Mutating a helical minibinder against a DUF2505 domain-containing protein

The target, a DUF2505 domain-containing protein from Actinomycetaceae, has this sequence: MKITSTLTFDATPDQVIAALLSPELAAKRAALAKVDDYTHEVDGSTAVTTVTVPADRLPSKARKFARNGAKATITTKAAGETVTYTVDPHGVPVDVSARLTLEGAGETTTATLEADLNVKIPLIGGTVEKKAAGRVDRLLAKDASLVNAVVAGE

The starting design is a 66-residue minibinder: EEAEEEFEEMNEEVEEFVDELESLRGKLSPKIIAAAVRAFFFLNYFAFFFLSALINLKKKLKKKKK

Computed backbone of the complex, before any changes:
Amino acid sequence: MKITSTLTFDATPDQVIAALLSPELAAKRAALAKVDDYTHEVDGSTAVTTVTVPADRLPSKARKFARNGAKATITTKAAGETVTYTVDPHGVPVDVSARLTLEGAGETTTATLEADLNVKIPLIGGTVEKKAAGRVDRLLAKDASLVNAVVAGE
Amino acid sequence: EEAEEEFEEMNEEVEEFVDELESLRGKLSPKIIAAAVRAFFFLNYFAFFFLSALINLKKKLKKKKK
């Protein structure tokens, strides 16, 4: 299943790429997700982030299905004006990748996000994909609203 | 606060999905149910993690552009 979205940044493409690879953004991601167990290593234009979510962060009804928690490795690669995300969800039959294509105009950047979700589960994989995509759409709609509120002074 | 609300909504959706799958226990194997719960949690968590980080990045870059 494919998901697309457009984002804007008040920064040049080089500034956006530097921020996307930065340890500072990785730390903010971990704080927002309430995760203490992560690593973030940058080598040139590639960043590798490993995140471990302990079972006690899972909703109580889900814990019995993932008693070891969840772990994922995210690789972020910048090449030219493209940033590619590859996600390796350890022990989960899911393929996730995303690509940001950056186009600069003066001191702003327009980024086109293209994400691919594939759930490799017989019978219900498509149902899982559809429910997850619906969540993404709601998050994107809230993002637009939140950005406007933050810009206005909050 | 906005991130906390989104995180709690994610947890609620995962729990609702678990309830839906458990109502299908007679039609789905336990292995399929477990894989589906893990996949749905992972996709929701990744969406939250990724999108929340992009929102925070937009705020940070805007403040530095003076």
């Amino acid at each position: 299943m494919k998901i697309t979205s457009t984002l804007t940044f008040d920064a040049t493409p080089d500034q956006v790429i530097a921020a996307l690879l930065s340890p500072e953004l990785a730390a903010k991601r971990a704080a927002l997700a309430k995760v203490d167990d992560y690593t973030h290593e940058v080598d040139g234009s590639t960043a590798v982030t490993t995140v471990t979510v302990p079972a006690d962060r899972l909703p109580s009804k889900a814990r019995k299905f993932a008693r070891n928690g969840a772990k994922a490795t995210i690789t972020t690669k910048a090449a030219g004006e493209t940033v590619t995300y590859t996600v390796d969800p350890h022990g989960v039959p899911v393929d996730v990748s995303a690509r940001l294509t950056l186009e600069g105009a003066g001191e702003t950047t327009t980024a086109t996000l293209e994400a691919d979700l594939n759930v490799k589960i017989p019978l219900i994989g498509g149902t899982v994909e559809k429910k997850a995509a619906g969540r993404v759409d709601r998050l994107l709609a809230k993002d637009a609203s939140l950005v406007n509120a933050v810009v206005a002074g909050e | 606060e906005e991130a906390e609300e989104e995180f709690e909504e994610m947890n609620e959706e995962v729990e609702e999905f678990v309830d839906e799958l458990e109502s299908l226990r007679g039609k789905l194997s336990p292995k399929i149910i477990a894989a589906a719960v893990r996949a749905f949690f992972f996709l929701n968590y990744f969406a939250f993690f990724f999108l929340s980080a992009l929102i925070n990045l937009k705020k940070k870059l805007k403040k530095k552009k003076k």

The site is a largely hydrophobic strand surface flanked by helices and loops. The binder's second helix lays aromatic and aliphatic side chains along it, while its acidic first helix meets the target's Pro59 loop and basic residues such as Lys61 and Arg135. All structures and binding outcomes here are computational predictions, and none has been measured. Mutations are always in the binder, and three-letter names belong to the target unless marked otherwise.

Step 1 changes glutamate 15 to aspartate and phenylalanine 49 to tryptophan. The glutamate hydrogen-bonds to Ser60, and the phenylalanine rests against Arg29, Ala33, Val51 and Ile74. Computed binding is about level, so the starting design remains the running best. Aspartate keeps a bond to Ser60, while tryptophan, though larger, holds only Arg29 and Val51.

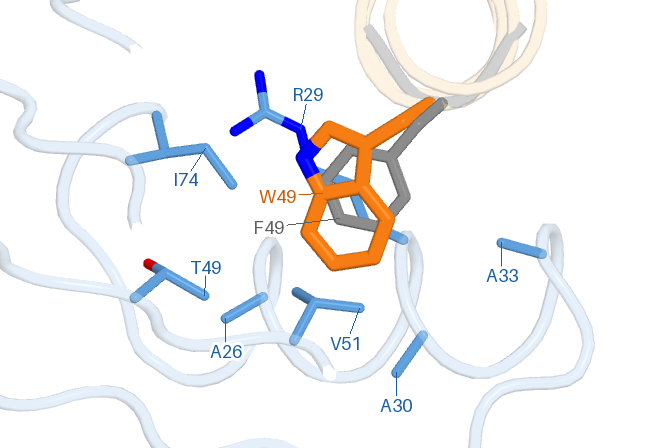
Phenylalanine 49 to tryptophan near Arg29, Val51 and Ile74, with the old side chain gray, the new one orange and target residues blue. These views use one predicted model apiece and draw its polar contacts as dashes; only those that persist from model to model count as bonds in the text.

Step 2 mutates glutamate 13 to aspartate, phenylalanine 50 to leucine and isoleucine 55 to leucine. The originals contact, respectively, Arg135 and Arg138, Tyr85 and Leu113, and Asp143. Predicted binding holds steady, and nothing is kept. Aspartate retains the Arg135 salt bridge, and the leucines find Ile74 and Lys142, apparently an even exchange.

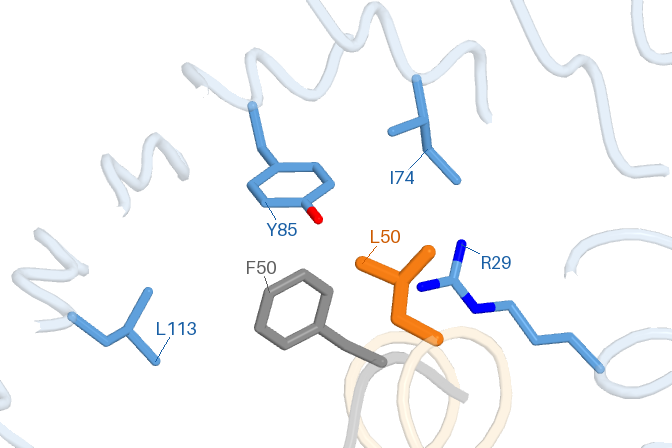
Phenylalanine 50 to leucine, with Arg29, Ile74, Tyr85 and Leu113.

Step 3 turns glutamate 2 to alanine and alanine 39 to valine. The glutamate has no lasting partner, and the alanine only grazes a hydrophobic patch around Val94 and Ile121. Computed binding hardly moves, and the running best stands. Valine fills out the patch, but the binder's Arg38 loses its hydrogen bond to the Phe65 backbone, possibly offsetting that gain.

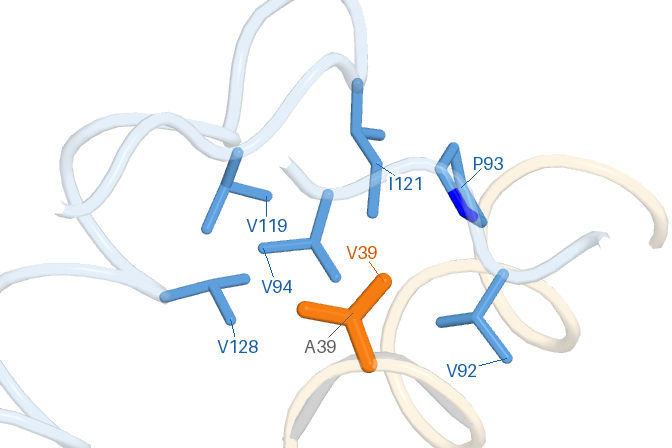
Alanine 39 to valine among Val92, Pro93, Val94, Val119, Ile121 and Val128.

Step 4 combines alanine 36 to aspartate, phenylalanine 40 to isoleucine and phenylalanine 48 to histidine. Alanine 36 touches Ile124, phenylalanine 40 lies on Val128 and Lys131, and phenylalanine 48 covers Leu32 and Ala33. The set is predicted to weaken binding and is discarded. The complex cannot be modelled reliably, so the new contacts are unknown. Placing charged or polar groups against hydrophobic surface is a plausible cost, though no single mutation can be blamed.

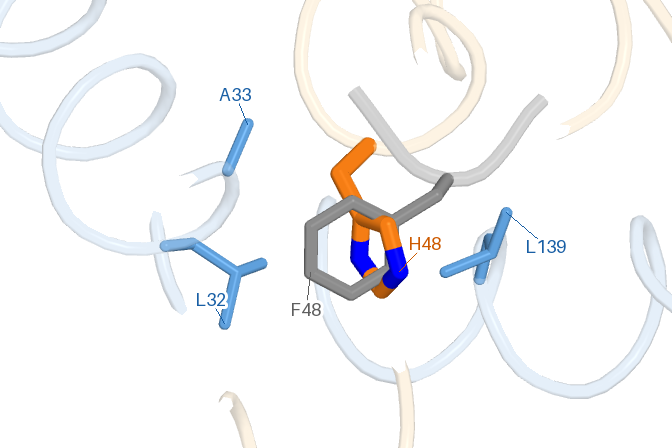
Phenylalanine 48 to histidine, with Leu32, Ala33 and Leu139.

Step 5 changes glutamate 2 to aspartate, phenylalanine 46 to leucine and alanine 53 to tyrosine. Position 2 has no steady contact, 46 sits on Val87 and Val96, and 53 meets Arg29. The modelled affinity is similar, and the mutations are left behind. Leucine preserves both valine contacts, and tyrosine reaches Leu20, Leu25 and the Ala19 backbone. Against that, the binder's Lys60 nears the like-charged Lys28 and its Glu15 lets go of Ser60, which may cancel any benefit.

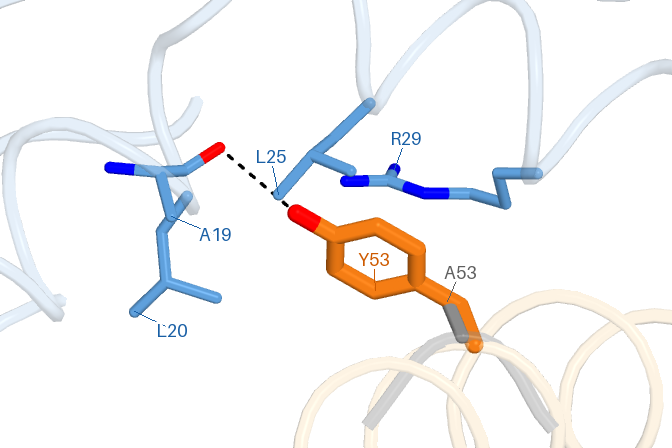
Alanine 53 to tyrosine beside Ala19, Leu20, Leu25 and Arg29.

Step 6 takes lysine 58 to glutamine. The lysine lies against Phe9 and forms a salt bridge with Asp143. Computed binding is essentially unchanged, so lysine stays. Glutamine keeps Phe9 and hydrogen-bonds to the Thr8 backbone, suggesting that a neutral polar contact can replace the charge pair.

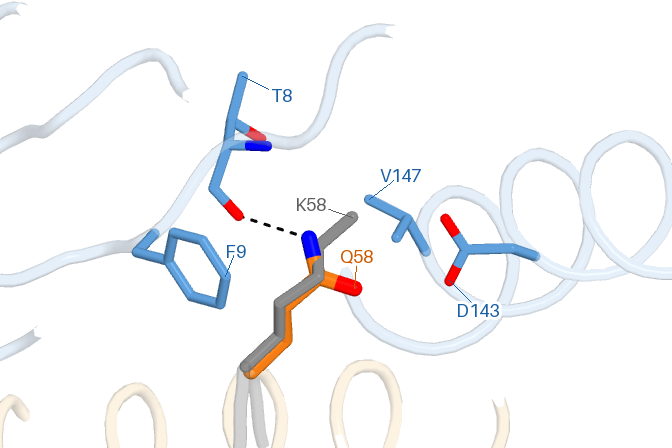
Lysine 58 to glutamine, with Thr8, Phe9 and Asp143.

Step 7 mutates glutamate 20 to aspartate, alanine 39 to valine and asparagine 56 to tyrosine. The glutamate pairs with Lys131, while the alanine skims the Val94 patch and the asparagine brushes Leu32. Predicted binding is comparable, and none is adopted. Valine again fills its patch and tyrosine meets Leu25 and Lys28, but the Lys131 salt bridge and the binder's contact with Ile124 through Ala36 disappear. Gains and losses seem to balance.

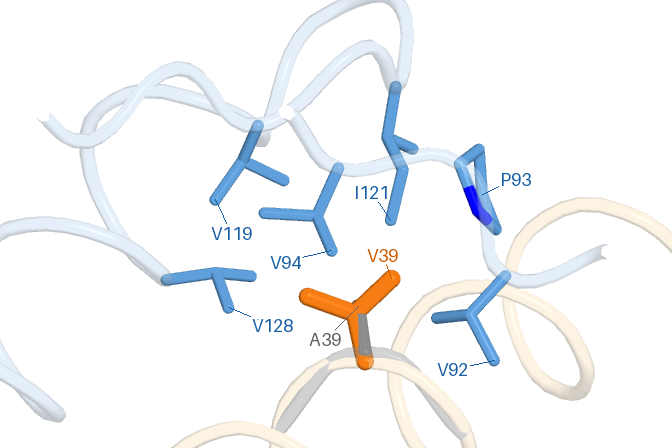
Alanine 39 to valine near Val92, Val94, Val119 and Ile121.

Step 8 changes valine 18 to threonine, alanine 53 to glycine and lysine 62 to arginine. The valine touches Lys61 and Ala62, the alanine touches Arg29, and the lysine scarcely reaches Asp10. This design is predicted to bind more tightly and becomes the running best. Threonine contacts Lys61 and Phe65, glycine largely withdraws from Arg29, and arginine forms a salt bridge with Asp10. The binder's Phe7 also settles on Ala33 and Lys34. The new charge pair may help, but its share cannot be separated from the rest.

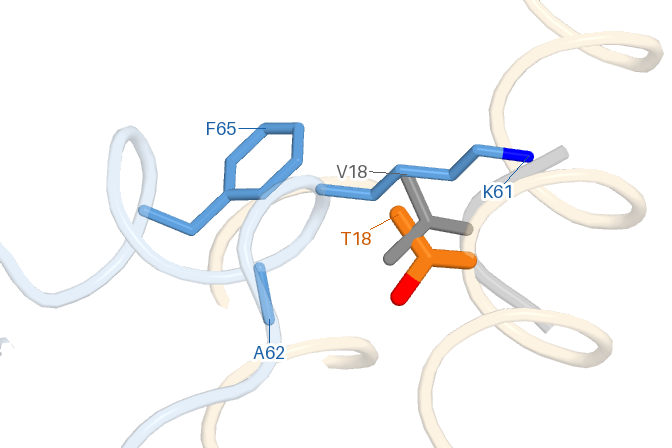
Valine 18 to threonine beside Lys61, Ala62 and Phe65.

Step 9 trims glutamate 15 to alanine, at a position that hydrogen-bonds to Ser60 and leans on Pro59 and Lys61. Computed binding barely shifts, and glutamate is retained. Alanine touches only Pro59, so the Ser60 bonds appear dispensable in this design.

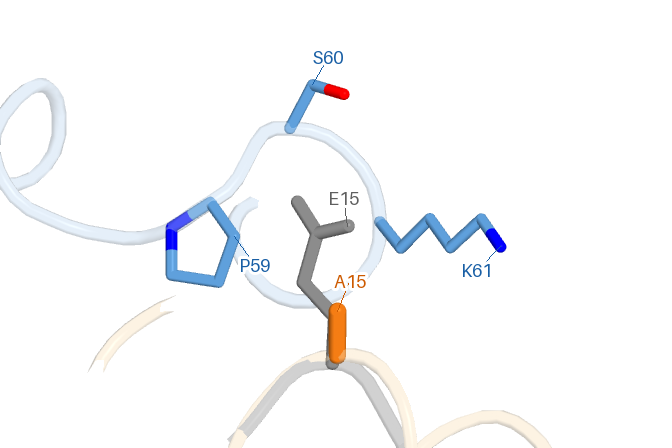
Glutamate 15 to alanine, with Pro59, Ser60 and Lys61.

Step 10 brings together glutamate 13 to aspartate, phenylalanine 46 to isoleucine and phenylalanine 49 to tryptophan. In the running best, 13 pairs with Arg138, 46 touches Val51 and Ala72, and 49 meets Arg29, Ala33, Val51 and Ile74. Computed binding goes up, and all three are carried forward. Aspartate bridges to both Arg135 and Arg138, isoleucine meets Ile74, and tryptophan packs against Arg29, Val51 and Ile74, with a backbone hydrogen bond to Arg29. The aspartate and tryptophan brought no gain in earlier combinations, so context probably matters. Perhaps the smaller residue at 46 makes room for the larger ring.

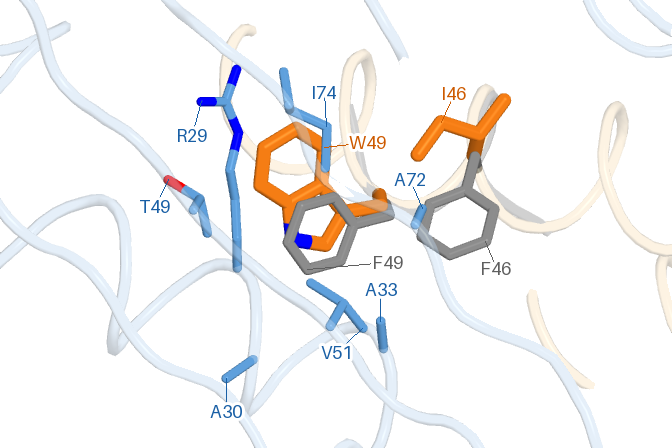
Phenylalanine 49 to tryptophan and phenylalanine 46 to isoleucine, with Arg29, Val51, Ala72 and Ile74.

Step 11 tests glutamate 20 to aspartate alone, where the glutamate forms a salt bridge with Lys131. Predicted binding stays much the same, as does the running best. The shorter side chain has no stable partner, implying that this salt bridge contributes little.

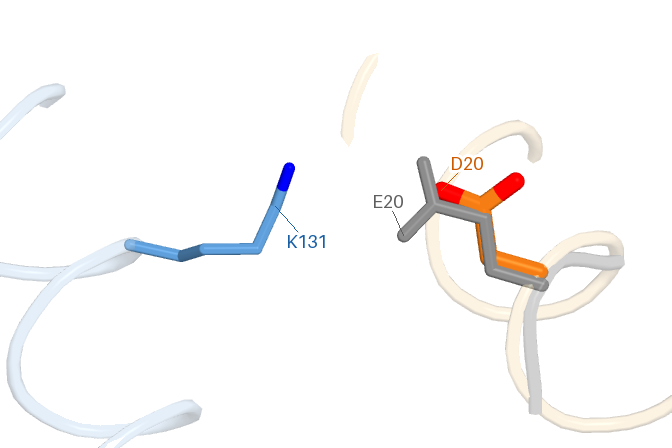
Glutamate 20 to aspartate, with Lys131.

Step 12 changes phenylalanine 40 to tyrosine and tyrosine 45 to phenylalanine. The first ring lies on Val128, Lys131 and Ala132, and the second touches Ala33, Val35 and Val53 and hydrogen-bonds to the Ala33 backbone. The pair is predicted to strengthen binding and joins the running best. Position 40 keeps its neighbors, while 45 gives up the hydrogen bond and adds Val51. The binder's Glu4 also pairs with Lys34. A hydroxyl may be better accommodated beside a lysine than among valines, though neither mutation is tested alone.

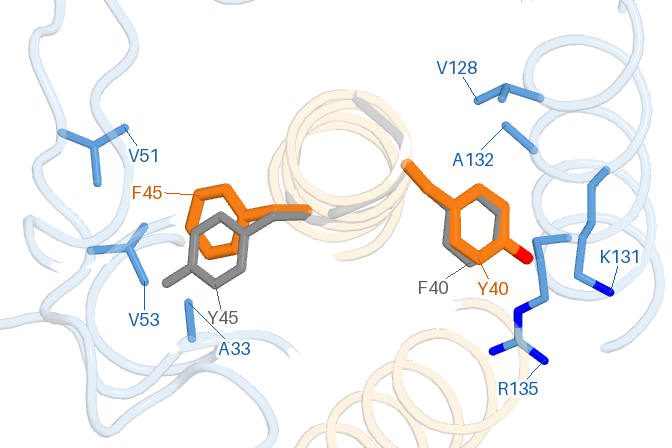
Tyrosine 45 to phenylalanine and phenylalanine 40 to tyrosine, with Ala33, Val51, Val53, Val128 and Lys131.

Step 13 mutates asparagine 11 to tyrosine. The asparagine touches Pro59 and hydrogen-bonds to the Arg57 backbone. Computed binding rises, making this the running best. Tyrosine preserves both interactions and adds Leu58, while the binder's Phe7 returns to Ala33 and Lys34. The likely advantage of this single mutation is a ring that covers hydrophobic surface and still offers a hydrogen bond.

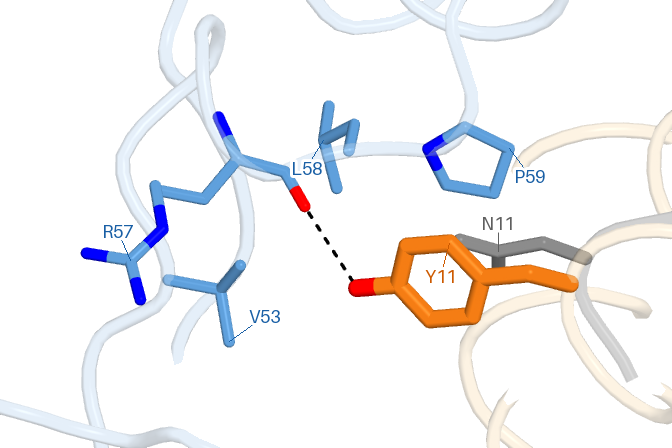
Asparagine 11 to tyrosine beside Arg57, Leu58 and Pro59.

Step 14 combines glutamate 15 to aspartate, phenylalanine 50 to leucine and lysine 65 to asparagine. These positions contact the Ser60 loop, Tyr85 and Leu113, and Asp10, respectively. Modelled binding is on a par with the running best, which is retained. Aspartate reproduces the loop contacts, leucine loses Leu113, and asparagine only grazes Asp10. Neither loss appears important.

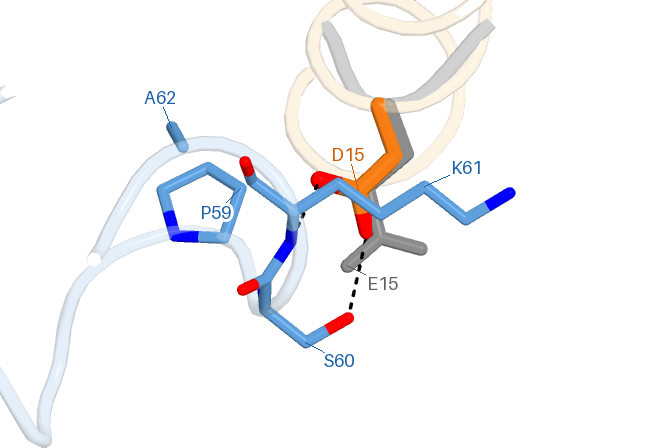
Glutamate 15 to aspartate, with Pro59, Ser60 and Lys61.

Step 15 changes glutamate 15 to leucine, alanine 34 to leucine and tryptophan 49 to tyrosine. The glutamate bonds to Ser60 and the Lys61 backbone, the alanine touches Phe65, and the tryptophan spans Arg29, Ala30, Ala33, Val35, Val51 and Ile74. The variant is predicted to bind far more weakly and is dropped. Leucine 15 keeps only Lys61, leucine 34 still meets Phe65, and tyrosine loses Ala30, Ala33 and Val35. The binder's Tyr11 also loses its Arg57 bond, and its Val14 leaves Pro59. Alanine was tolerated at 15, so the lost Ser60 bonds are an unlikely sole cause. Crowding by the leucines or poorer filling at 49 could contribute.

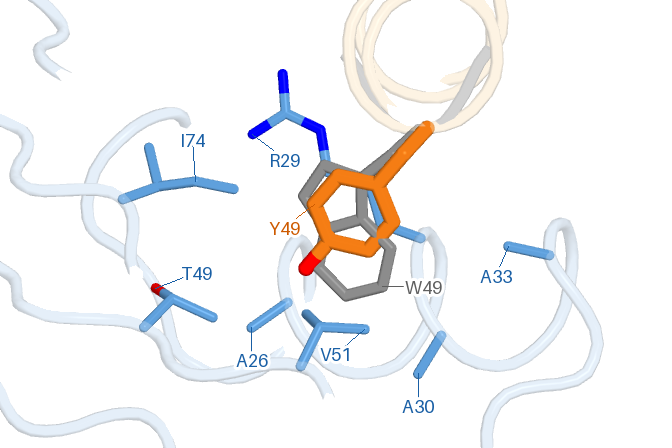
Tryptophan 49 to tyrosine among Arg29, Ala30, Ala33, Val51 and Ile74.

Step 16 mutates glutamate 15 to alanine, arginine 38 to phenylalanine and phenylalanine 50 to leucine. The glutamate holds the Ser60 loop, the arginine lies on Phe65 and Ala66 and bonds to the Phe65 backbone, and the phenylalanine meets Tyr85 and Leu113. Computed binding goes down sharply, and the set is discarded. Alanine keeps only Lys61 and leucine loses Leu113, while the new ring at 38 leaves Phe65 for Ala66, Ala70 and Val92. Position 38 is the main suspect, since the other mutations were tolerated before. Its hydrogen bond vanished without a predicted penalty in steps 3 and 7, so lost Phe65 packing, lost charge or the ring's bulk may matter more.

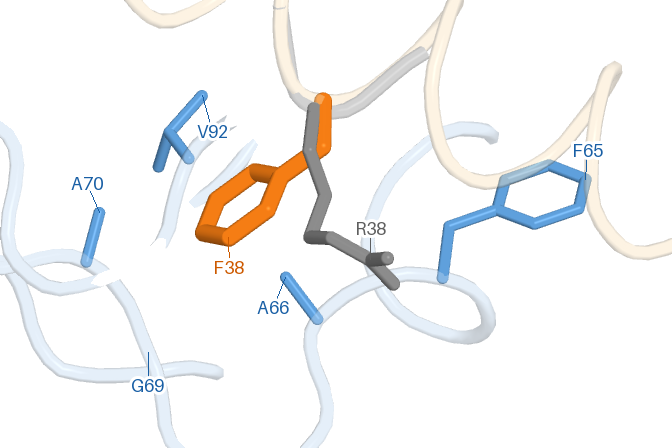
Arginine 38 to phenylalanine, with Phe65, Ala66, Ala70 and Val92.

Step 17 changes glutamate 15 to aspartate, isoleucine 55 to leucine and lysine 58 to glutamine. The glutamate engages the Ser60 loop, the isoleucine touches Asp143, and the lysine contacts Phe9 and pairs with Asp143. There is little difference in predicted binding, and nothing carries forward. Aspartate holds the loop, leucine makes only glancing contact, and glutamine again bonds to the Thr8 backbone. A close grip on Asp143 seems optional.

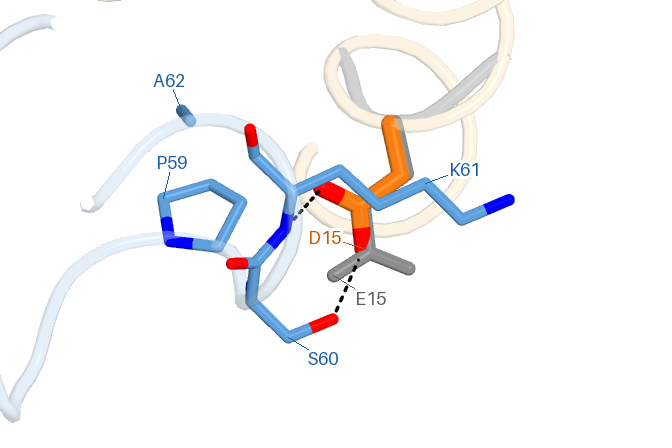
Glutamate 15 to aspartate near Pro59, Ser60 and Lys61.

Step 18 isolates glutamate 15 to aspartate, with the glutamate starting against Pro59, Ser60 and Lys61. Computed binding is effectively the same, and glutamate stays. Aspartate misses the Ser60 backbone but still bonds to its side chain and the Lys61 backbone, so either acid appears to fit.

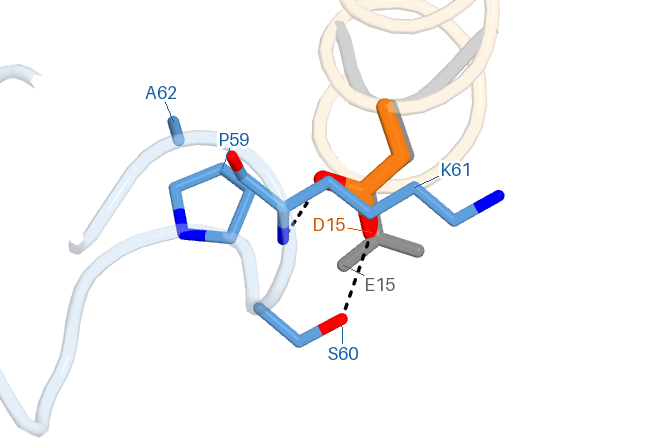
Glutamate 15 to aspartate alongside Pro59, Ser60, Lys61 and Ala62.

Step 19 mutates glutamate 9 to tryptophan, phenylalanine 50 to isoleucine and leucine 51 to valine. The glutamate only brushes Arg135 and Lys142, the phenylalanine meets Tyr85 and Leu113, and the leucine rests on Leu139 and Leu140. Predicted binding is about equal, leaving the running best in place. Tryptophan finds no firm contact, isoleucine keeps Tyr85, and valine keeps both leucines. Smaller hydrophobic residues seem adequate at 50 and 51.

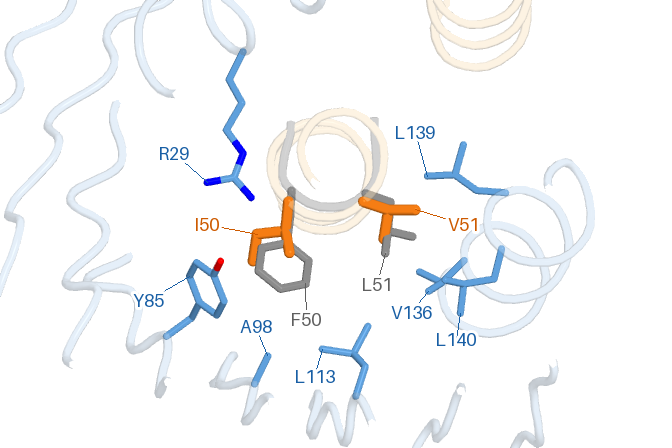
Phenylalanine 50 to isoleucine and leucine 51 to valine, with Tyr85, Leu113, Leu139 and Leu140.

The best design overall comes from step 13 and also carries the mutations of steps 8, 10 and 12. It is predicted to bind far more tightly than the starting design, with a confidently modelled interface. Its sequence is: EEAEEEFEEMYEDVEEFTDELESLRGKLSPKIIAAAVRAYFFLNFIAFWFLSGLINLKKKLRKKKK

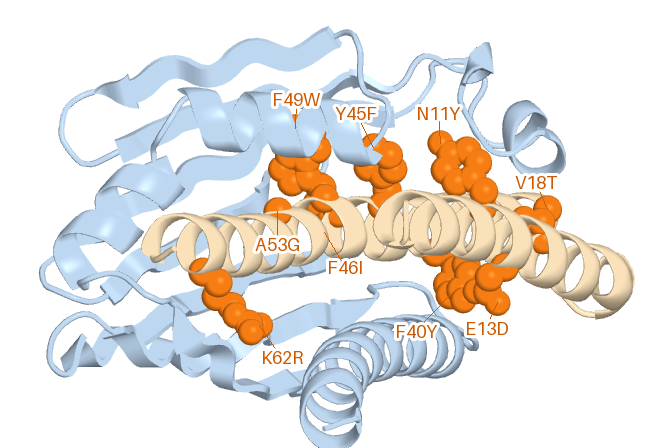
The final complex, with the target pale blue, the binder pale orange and side chains that differ from the start as orange spheres.

For this target, the predictions favor a long hydrophobic helix across the strands. The binder's Phe41, Phe42, Leu43, Phe45, Phe48 and Trp49 form the heart of that interface, with hydrophobic residues at 50, 51, 54, 57 and 61 extending it toward Phe9. Rings are favored at binder positions 40, 45 and 49, in the best design tyrosine, phenylalanine and tryptophan, although these arrived in combinations. Positions 46, 50 and 51 accept smaller aliphatic side chains. The clearest single gain is tyrosine at binder position 11, against Leu58 and Pro59.

Around the edge, the predictions support keeping the binder's Arg38 against Phe65 and its Asp13 near Arg135, along with the jointly introduced Thr18, Gly53 and Arg62. The salt bridges from binder positions 20 and 58 look replaceable, and position 15 accepts either acid or, on its own, alanine. The changes to avoid come from combinations predicted to weaken binding, so each remains only a suspect: charged or polar residues at 36 and 48, loss of the ring at 40, leucine at 15 or 34, phenylalanine at 38 and tyrosine at 49.